# Shaping an antibody interface against the thioesterase PaaD

The target was PaaD, a bacterial thioesterase associated with phenylacetic acid degradation. The site was a surface made largely of loops, with short stretches of strand and helix, where exposed backbone lay among charged and hydrophobic side chains.

Target sequence: MDNILEEMSKDIFAKYVGIEILKAEAGTAEARLKIDEHHLNALGIVQGGAIFTLADSTLAAASNSREGTAIAVNVSITYCQAAGLGILTARAKEVSLNRKIATYLVEVTDEKDNLIAMFQGTVYRKQ

The binder was an antibody Fv, with a heavy variable domain (VH) and a light variable domain (VL).

Starting design: VH: QVQLVQSGAEVKKPGASVKVSCKASGYTFTKHAMHWVRQAPGQGLEWIGYIPPRGDPTYYNQKFKNRVTMTRDTSTSTAYMELSRLRSEDTAVYYCARLAFAKPTGSAIFDIWGQGTTLTVSS VL: DIQMTQSPSSLSASVGDRVTITCKASQSLSYQGKNYLNWYQQKPGKAPKLLIYAASSLQSGVPSRFSGSGSGTDFTLTISPVQAEDFATYYCQQTLMTPFTFGAGTKLELK

Predicted structure:
Amino acid sequence: MDNILEEMSKDIFAKYVGIEILKAEAGTAEARLKIDEHHLNALGIVQGGAIFTLADSTLAAASNSREGTAIAVNVSITYCQAAGLGILTARAKEVSLNRKIATYLVEVTDEKDNLIAMFQGTVYRKQ
Amino acid sequence: QVQLVQSGAEVKKPGASVKVSCKASGYTFTKHAMHWVRQAPGQGLEWIGYIPPRGDPTYYNQKFKNRVTMTRDTSTSTAYMELSRLRSEDTAVYYCARLAFAKPTGSAIFDIWGQGTTLTVSS
Amino acid sequence: DIQMTQSPSSLSASVGDRVTITCKASQSLSYQGKNYLNWYQQKPGKAPKLLIYAASSLQSGVPSRFSGSGSGTDFTLTISPVQAEDFATYYCQQTLMTPFTFGAGTKLELK
């Protein structure tokens, strides 16, 4: 539990963006991102890449909370509505776990529980 | 010469509505969110909500849910805040405040404020 | 909602004094080493003016006699030395999460 959080904290890019993994265990994870002005695009809403990074980091935490190493091989994201200042939260759940392949859903929500994005990721599991 | 100029004082009865305007000049209106803050007589500041540069979605303090509407008109560089079903406790000075354009420091700041619009709600 | 508690509610000082105003948040305002706390000055009949952002960063055009410090839940605005134009009300504000709440204010008065 604390070991996976420590391992995820070594992701220099996620840290640069501002991703914080809150918990990860048994194929689940929760992470957050405090949105500052430097996360905003030219239109003053949260840049899609920041939302993607939050979801992708949460996938990595969830999949690597299992034994072995998991590497994302395919991901898809749908941006459901614009996001603004405050905190975004991502929650990953495991929808399929096989010996070599696992699939996860990640929901990104704002402080009012509005759905900001849906993300699906498939990982390759190494022993 | 960046400034926000607000509409004049209003006197309203309970149950009415008020719409306050905030006209921006000296900067690119469409690059900054607009926040609204109020201050009751002899009291502190209370955040009401904000409207992003695109105008949508708006974000409101839950305290004002279903009574506040924020809009903006990019052709006139003007933001608006409308408060409905007014009560005597809505008596306050209402300010618009510009969200500063983002800097690497990562802090949200209100760098330019309007002069305030006094609303008096009394029977 | 994050509650912001300022103290004292008022204080008296003379020109040349060092004054300290405190602000306490009901939960930590720290996120990855940054503190989401601003300080504003407000004179009677005027809009608030930003002094300090990110707990300790001085806004452009604000005199260096103003300084901010603290982290987590406890923050301090220091004015040293106090000048005649500094007699005003001071507010802290958290910007970590919505609603972005303010403290109740501290009035600095001439002794």

Residues were numbered sequentially along each chain, not by an antibody numbering scheme. All structures and binding effects were computed rather than measured, and they may be mistaken.

In the starting model, CDR-H2 met target L43 to I45 and the loop around target G84, while CDR-H3 reached target E37 and L85. CDR-L1 lay against target G18 to E20 and R32 to D36, and CDR-L3 touched target K34, I87 and E111. Each trial was made from, and compared with, the best design so far, called the baseline.

## CDR-H2, CDR-H3 and CDR-L3

Trial 1 combined VH R54S + VL F100H. The arginine had rested on target L43 and I45, while the phenylalanine had only grazed target L85. Predicted binding was far weaker, and the complex could not be modelled reliably. The long stem of arginine can cover hydrophobic groups that serine cannot reach, but the loss could have come from either substitution.

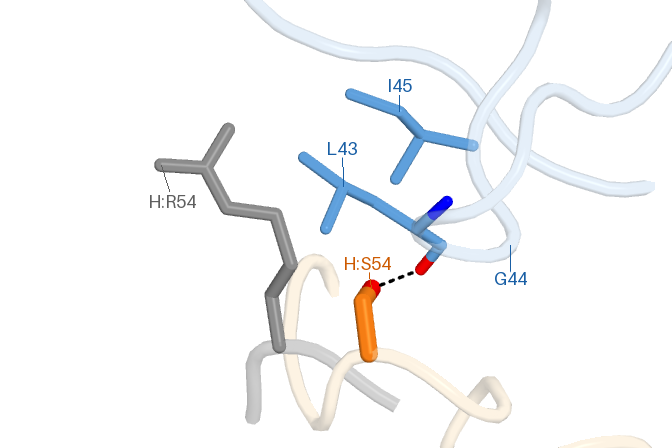
VH R54S beside target L43, G44 and I45, with the old side chain in gray, the new one in orange and target residues in blue. Only one of the repeated predictions is pictured each time, with dashes for its possible hydrogen bonds; the text counts only contacts that most of the models share.

Trial 2 paired VH K103Q + VL L96E. VH K103 had made marginal contact with target E37. VL L96 had lain against target K34 and I87 and hydrogen-bonded to that lysine through its own backbone. The pair was predicted to bind much worse, and no dependable arrangement of the partners emerged. A carboxylate beside the nonpolar target I87 was a plausible cause, although the VH substitution may have contributed.

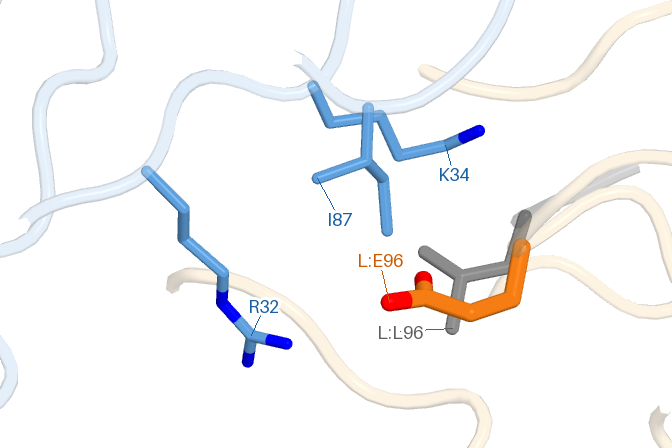
VL L96E with target R32, K34 and I87.

In trial 3, VH R54T + VL T98D replaced the arginine over target L43 and I45 and a threonine that hydrogen-bonded to target E111 through both backbone and side chain. This was predicted to diminish binding. The new contacts were too uncertain to describe. Aspartate may have repelled target E111, and the shorter VH residue may have lost packing, but the effects could not be separated.

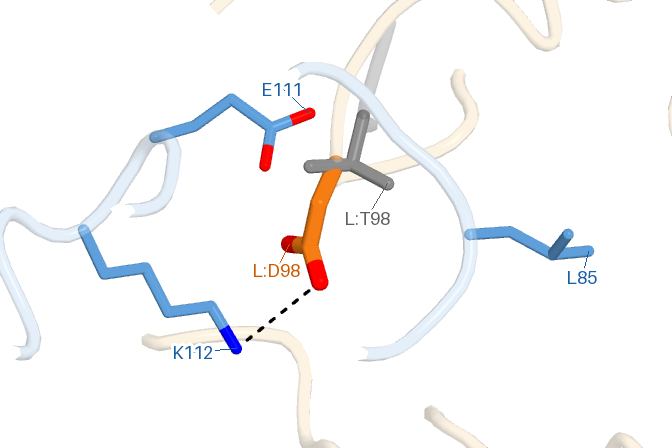
VL T98D near target L85, E111 and K112.

## The VL contacts with target R32 and E111

Trial 4 made the single substitution VL Y31F. The tyrosine in CDR-L1 had packed against target E20, R32, L33 and K34 and formed hydrogen bonds to the backbone of target G18, R32 and K34. The change was predicted to be severely damaging, and the binder's placement became uncertain. Because phenylalanine keeps the ring and lacks only the hydroxyl, the result suggested that those polar bonds helped anchor the loop.

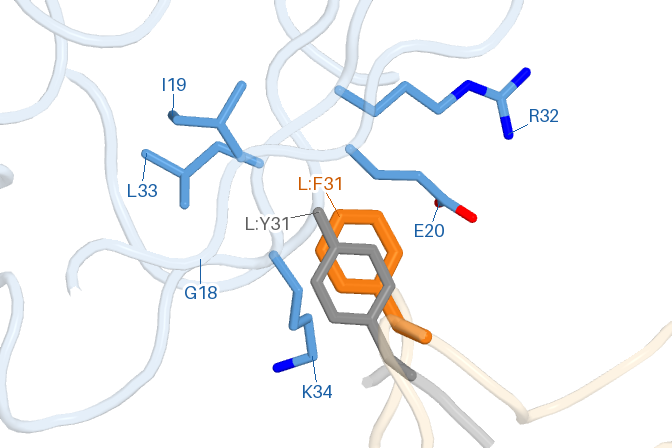
VL Y31F among target G18 to E20 and R32 to K34.

Trial 5 introduced VL T98Y at the threonine bonded to target E111. The variant was predicted to bind far worse and gave no trustworthy bound structure. Tyrosine also carries a hydroxyl, but at the end of a large ring, which probably did not fit where CDR-L3 approached the target.

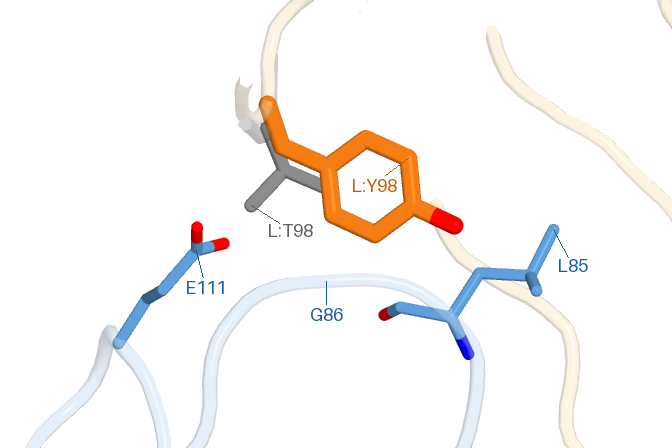
VL T98Y with target L85, G86 and E111.

Trial 6 exchanged the same partner of target E111 for histidine, VL T98H. Predicted binding again fell sharply, with the geometry left unresolved. Histidine can donate a hydrogen bond, so this result also pointed toward a problem of size or shape. The starting design remained the baseline.

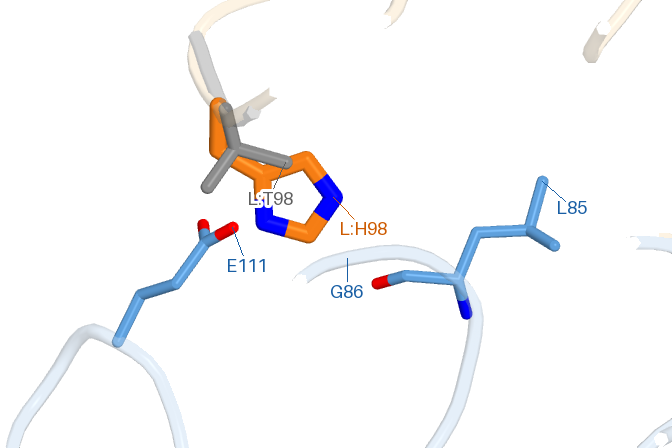
VL T98H with target L85, G86 and E111.

## CDR-H2 and the loop around target L43

Trial 7 tested VH P53Q, where the proline had sat against target L43 and G44. The substitution was predicted to boost binding and was carried forward. VH Q53 still packed against target L43, and the backbones of both VH Q53 and R54 now hydrogen-bonded to the backbone of that leucine. VH P52 gained contact with target G44, and VH L99 shifted from target L85 to E37. Proline restricts the main chain and has no amide hydrogen, so replacing it may have let the two loops fit more closely.

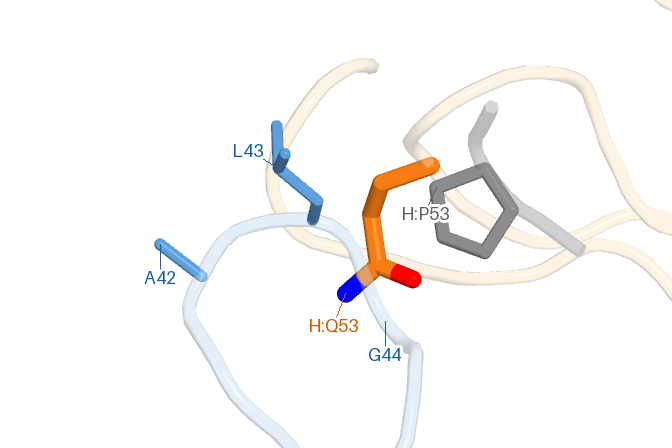
VH P53Q beside target A42, L43 and G44.

## CDR-L1 and CDR-L3 around target K34

In trial 8, VL Y36R replaced a tyrosine that leaned on target K34 and D36 and hydrogen-bonded to the aspartate. Predicted binding was much weaker. The arginine kept contact with target K34 and formed a salt bridge with target D36, but the packing on that aspartate disappeared, as did the bond from VL Q32 to the backbone of target I19. The charge pair apparently could not make up for the ring, perhaps partly because it put a positive group beside a target lysine.

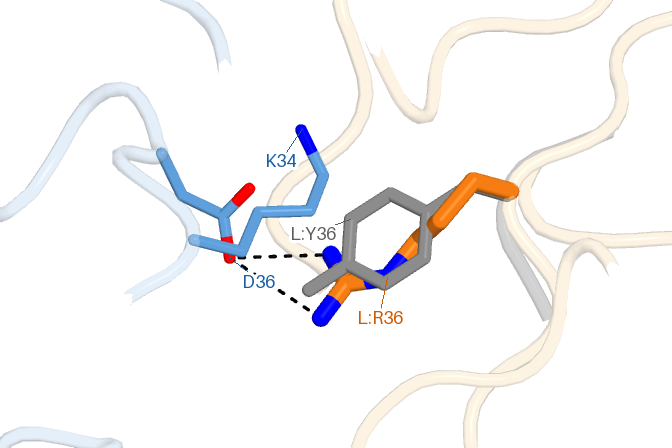
VL Y36R with target K34 and D36.

Trial 9 repeated VL Y31F on the new baseline, where the tyrosine still bonded to the backbone of target G18, R32 and K34. Once more the variant was predicted to bind far worse, and it could not be placed with confidence. The altered CDR-H2 evidently did not relieve the dependence on this hydroxyl.

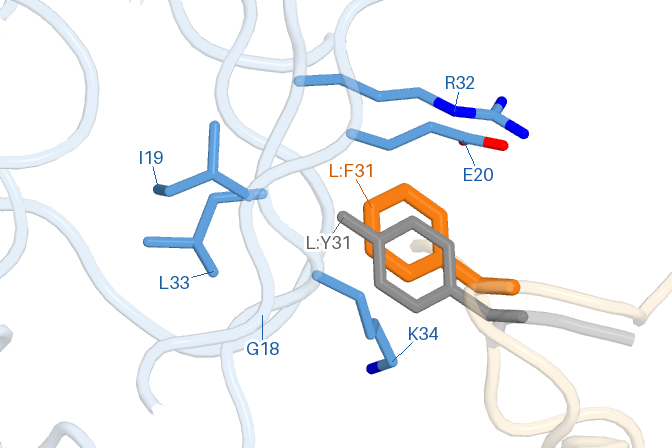
VL Y31F with target G18, E20, R32 and K34 among the surrounding residues.

Trial 10 changed the same tyrosine, with its ring packing and backbone bonds, through VL Y31H. This was predicted to be damaging. Histidine preserved the packing and the bonds to the backbone of target G18 and K34, and it bonded to the side chains of target E20 and R32, but it missed the R32 backbone.

Elsewhere, VL S30 and Q32 gained hydrogen bonds to target R32 and K15, respectively, and VL M97 settled against target E111. VH Q53 lost its backbone bond to target L43, and VH A102 lost contact with target E37 and H38. The shorter ring may have shifted the Fv at the expense of its VH contacts.

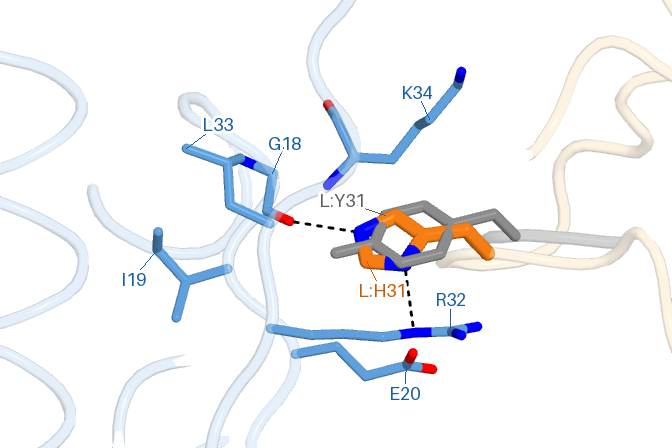
VL Y31H among target G18 to E20 and R32 to K34.

Trial 11 made VL L96D, replacing the leucine that lay against target K34 and I87. It was predicted to diminish binding greatly, and no reliable complex was obtained. An acid near a lysine might seem attractive, but this position probably needed nonpolar contact with the isoleucine and the lysine's hydrocarbon stem. That reading also fitted the glutamate in trial 2.

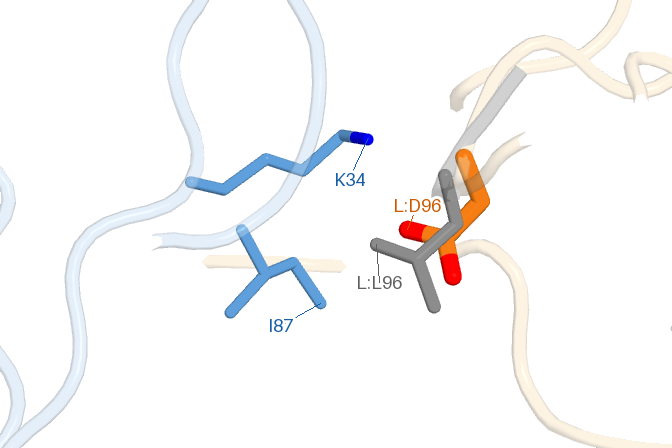
VL L96D with target K34 and I87.

## The VH loops and the edge of CDR-L3

Trial 12 combined VH P52T + VL M97Q. The proline had packed against target G44 and I45, and the methionine had only brushed target I87 and E111. The pair was predicted to be advantageous, and both substitutions entered the baseline.

VL Q97 now rested against target E111, whereas VH T52 made only light contact with target L43 to I45. VH Y50 and L99 gained packing on target L85, and VH P57 took over contact with target I45 from VH R54. The backbone bonds from VH Q53 and R54 to target L43 were lost, so they were apparently dispensable. Better hydrophobic coverage or a more polar neighbor for target E111 could have explained the gain, and neither substitution could be credited alone.

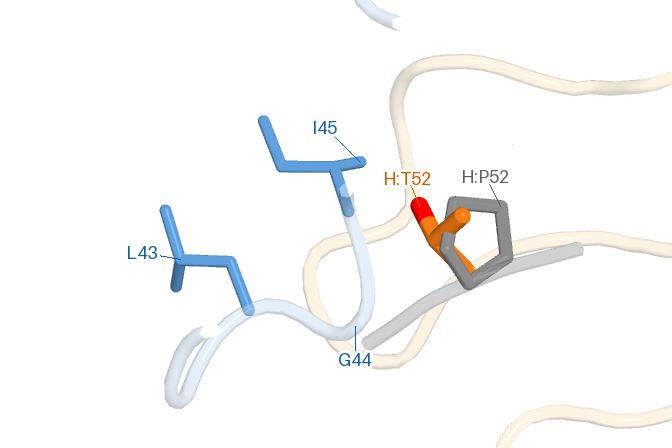
VH P52T beside target L43, G44 and I45.

Trial 13 introduced VH A100N in CDR-H3, where alanine had no persistent contact with the target. Predicted binding was stronger, and the substitution was kept. Asparagine made no lasting contact either, and VH P57 lost its packing on target A82. The contacts did not explain the gain, though an effect on loop shape was possible.

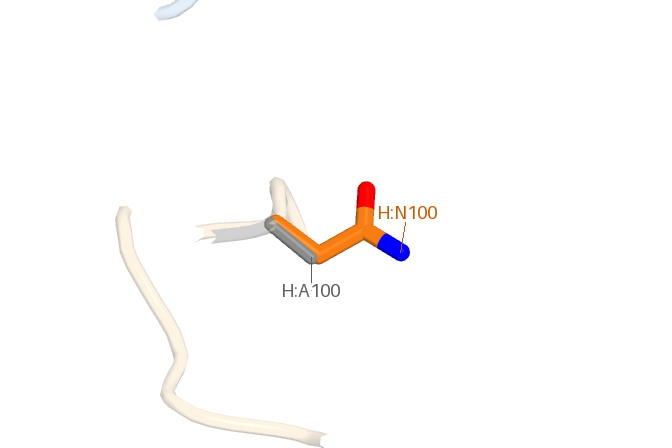
VH A100N, with no target residue near enough to be drawn.

## CDR-L1 at target E20 and CDR-H3 at target E37

Trial 14 tested VL Y31W at the tyrosine that packed on target E20 and R32 to K34 and bonded to the nearby backbone. The variant was predicted to bind worse. Tryptophan retained the packing but made none of the tyrosine's hydrogen bonds. Its neighbor VL Q32 gained a bond to the backbone of target G18 and lost contact with target E20. A larger aromatic surface seemed unable to stand in fully for a well-placed hydroxyl.

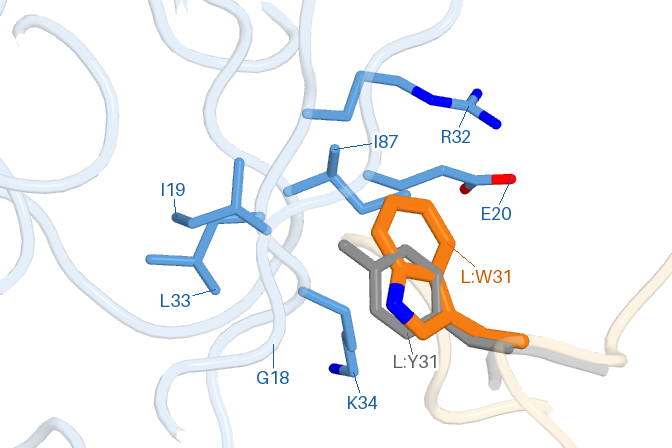
VL Y31W with target G18 to E20, R32 to K34 and I87.

Trial 15 joined VH G106H + VL Y31E, changing the same tyrosine along with a glycine whose backbone bonded to that of target E37. Predicted binding was weaker. VH H106 kept the backbone bond and added a side-chain bond to target E37. VL E31 formed a salt bridge with target R32, but it lost the backbone bonds and sat close to the like charge of target E20. VH Y60 also lost its bond to target K112, and VL Q32 its packing on target E20. Given the other variants at VL position 31, losing tyrosine was the likelier cause, though this trial did not isolate it.

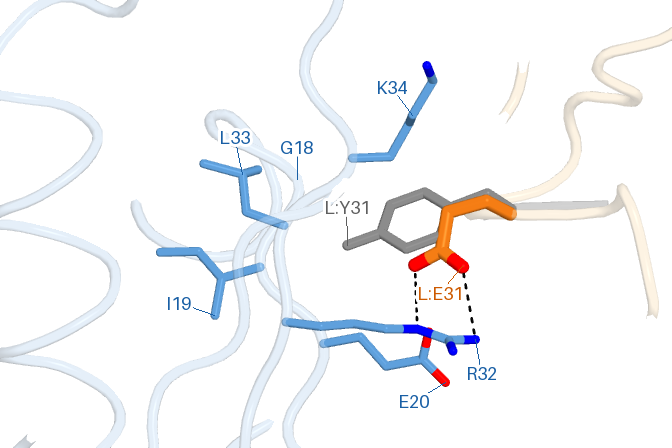
VL Y31E among target G18 to E20 and R32 to K34.

## The VL contacts with target E111 and D36

Trial 16 made VL T98V at the threonine whose backbone and hydroxyl both bonded to target E111. The substitution was predicted to be tolerated, with binding about the same, and the baseline kept threonine. Valine retained the backbone bond, gave up the side-chain bond and packed against target L85. Since valine resembles threonine in shape, whereas tyrosine and histidine do not, a compact branched side chain seemed to matter more than the hydroxyl.

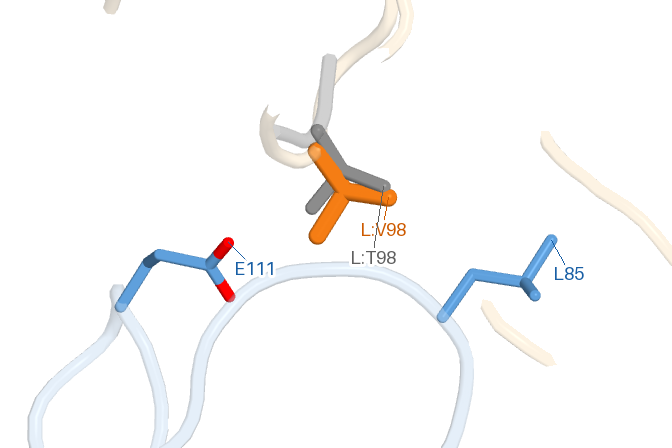
VL T98V with target L85 and E111.

In trial 17, VL K34H replaced a CDR-L1 lysine that formed a salt bridge with target D36. Predicted binding was essentially unchanged, and the substitution was not carried forward. Histidine had no stable target contact, and the salt bridge between VH K103 and target E37 also vanished. These charge pairs may have contributed little, as is common when water competes for them.

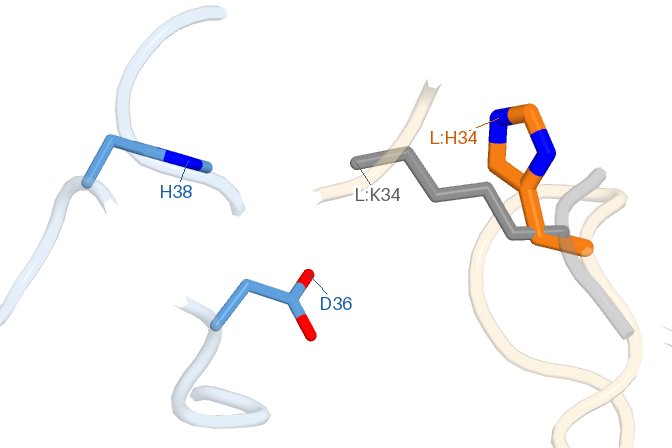
VL K34H near target D36 and H38.

## The whole interface

The best design was the baseline established in trial 13, carrying VH P52T + P53Q + A100N and VL M97Q. It was predicted to bind far better than the starting design, and its interface was modelled with confidence.

Final design: VH: QVQLVQSGAEVKKPGASVKVSCKASGYTFTKHAMHWVRQAPGQGLEWIGYITQRGDPTYYNQKFKNRVTMTRDTSTSTAYMELSRLRSEDTAVYYCARLNFAKPTGSAIFDIWGQGTTLTVSS VL: DIQMTQSPSSLSASVGDRVTITCKASQSLSYQGKNYLNWYQQKPGKAPKLLIYAASSLQSGVPSRFSGSGSGTDFTLTISPVQAEDFATYYCQQTLQTPFTFGAGTKLELK

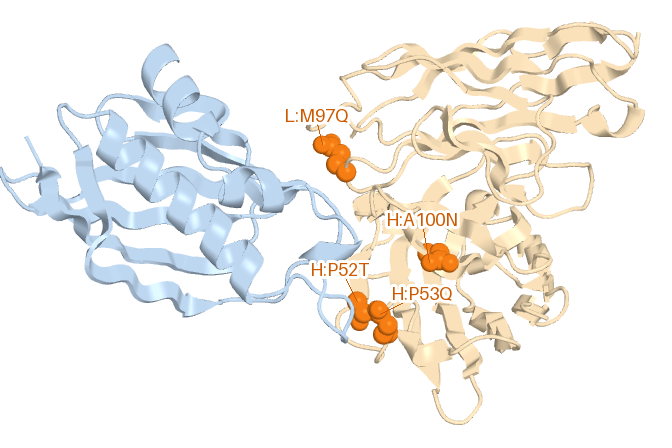
The final complex, with the target in pale blue, the binder in pale orange and side chains that differ from the start as orange spheres.

On the VL side, the predictions favored tyrosine at position 31, with its ring against target R32 to K34 and its hydroxyl reaching the target backbone. They also favored tyrosine over arginine at VL 36, a nonpolar leucine at VL 96 beside target K34 and I87, and a compact threonine or valine at VL 98, whose backbone bonded to target E111.

On the VH side, they favored glutamine over proline at position 53, threonine at 52 when paired with VL Q97, and asparagine at 100. In the final model, VH Q53, R54 and P57 covered target L43 and I45, while VH Y50, L99 and F101 and VL F100 gathered around target L85, although most of these residues were not tested individually.

The predictions argued against replacing VL Y31, placing an acid at VL 96 or putting a ring at VL 98. Shortening VH R54 was also suspect, though it was tried only in combinations. Overall, they favored close packing and hydrogen bonds to exposed target backbone, and gave no support to trading either for a new salt bridge.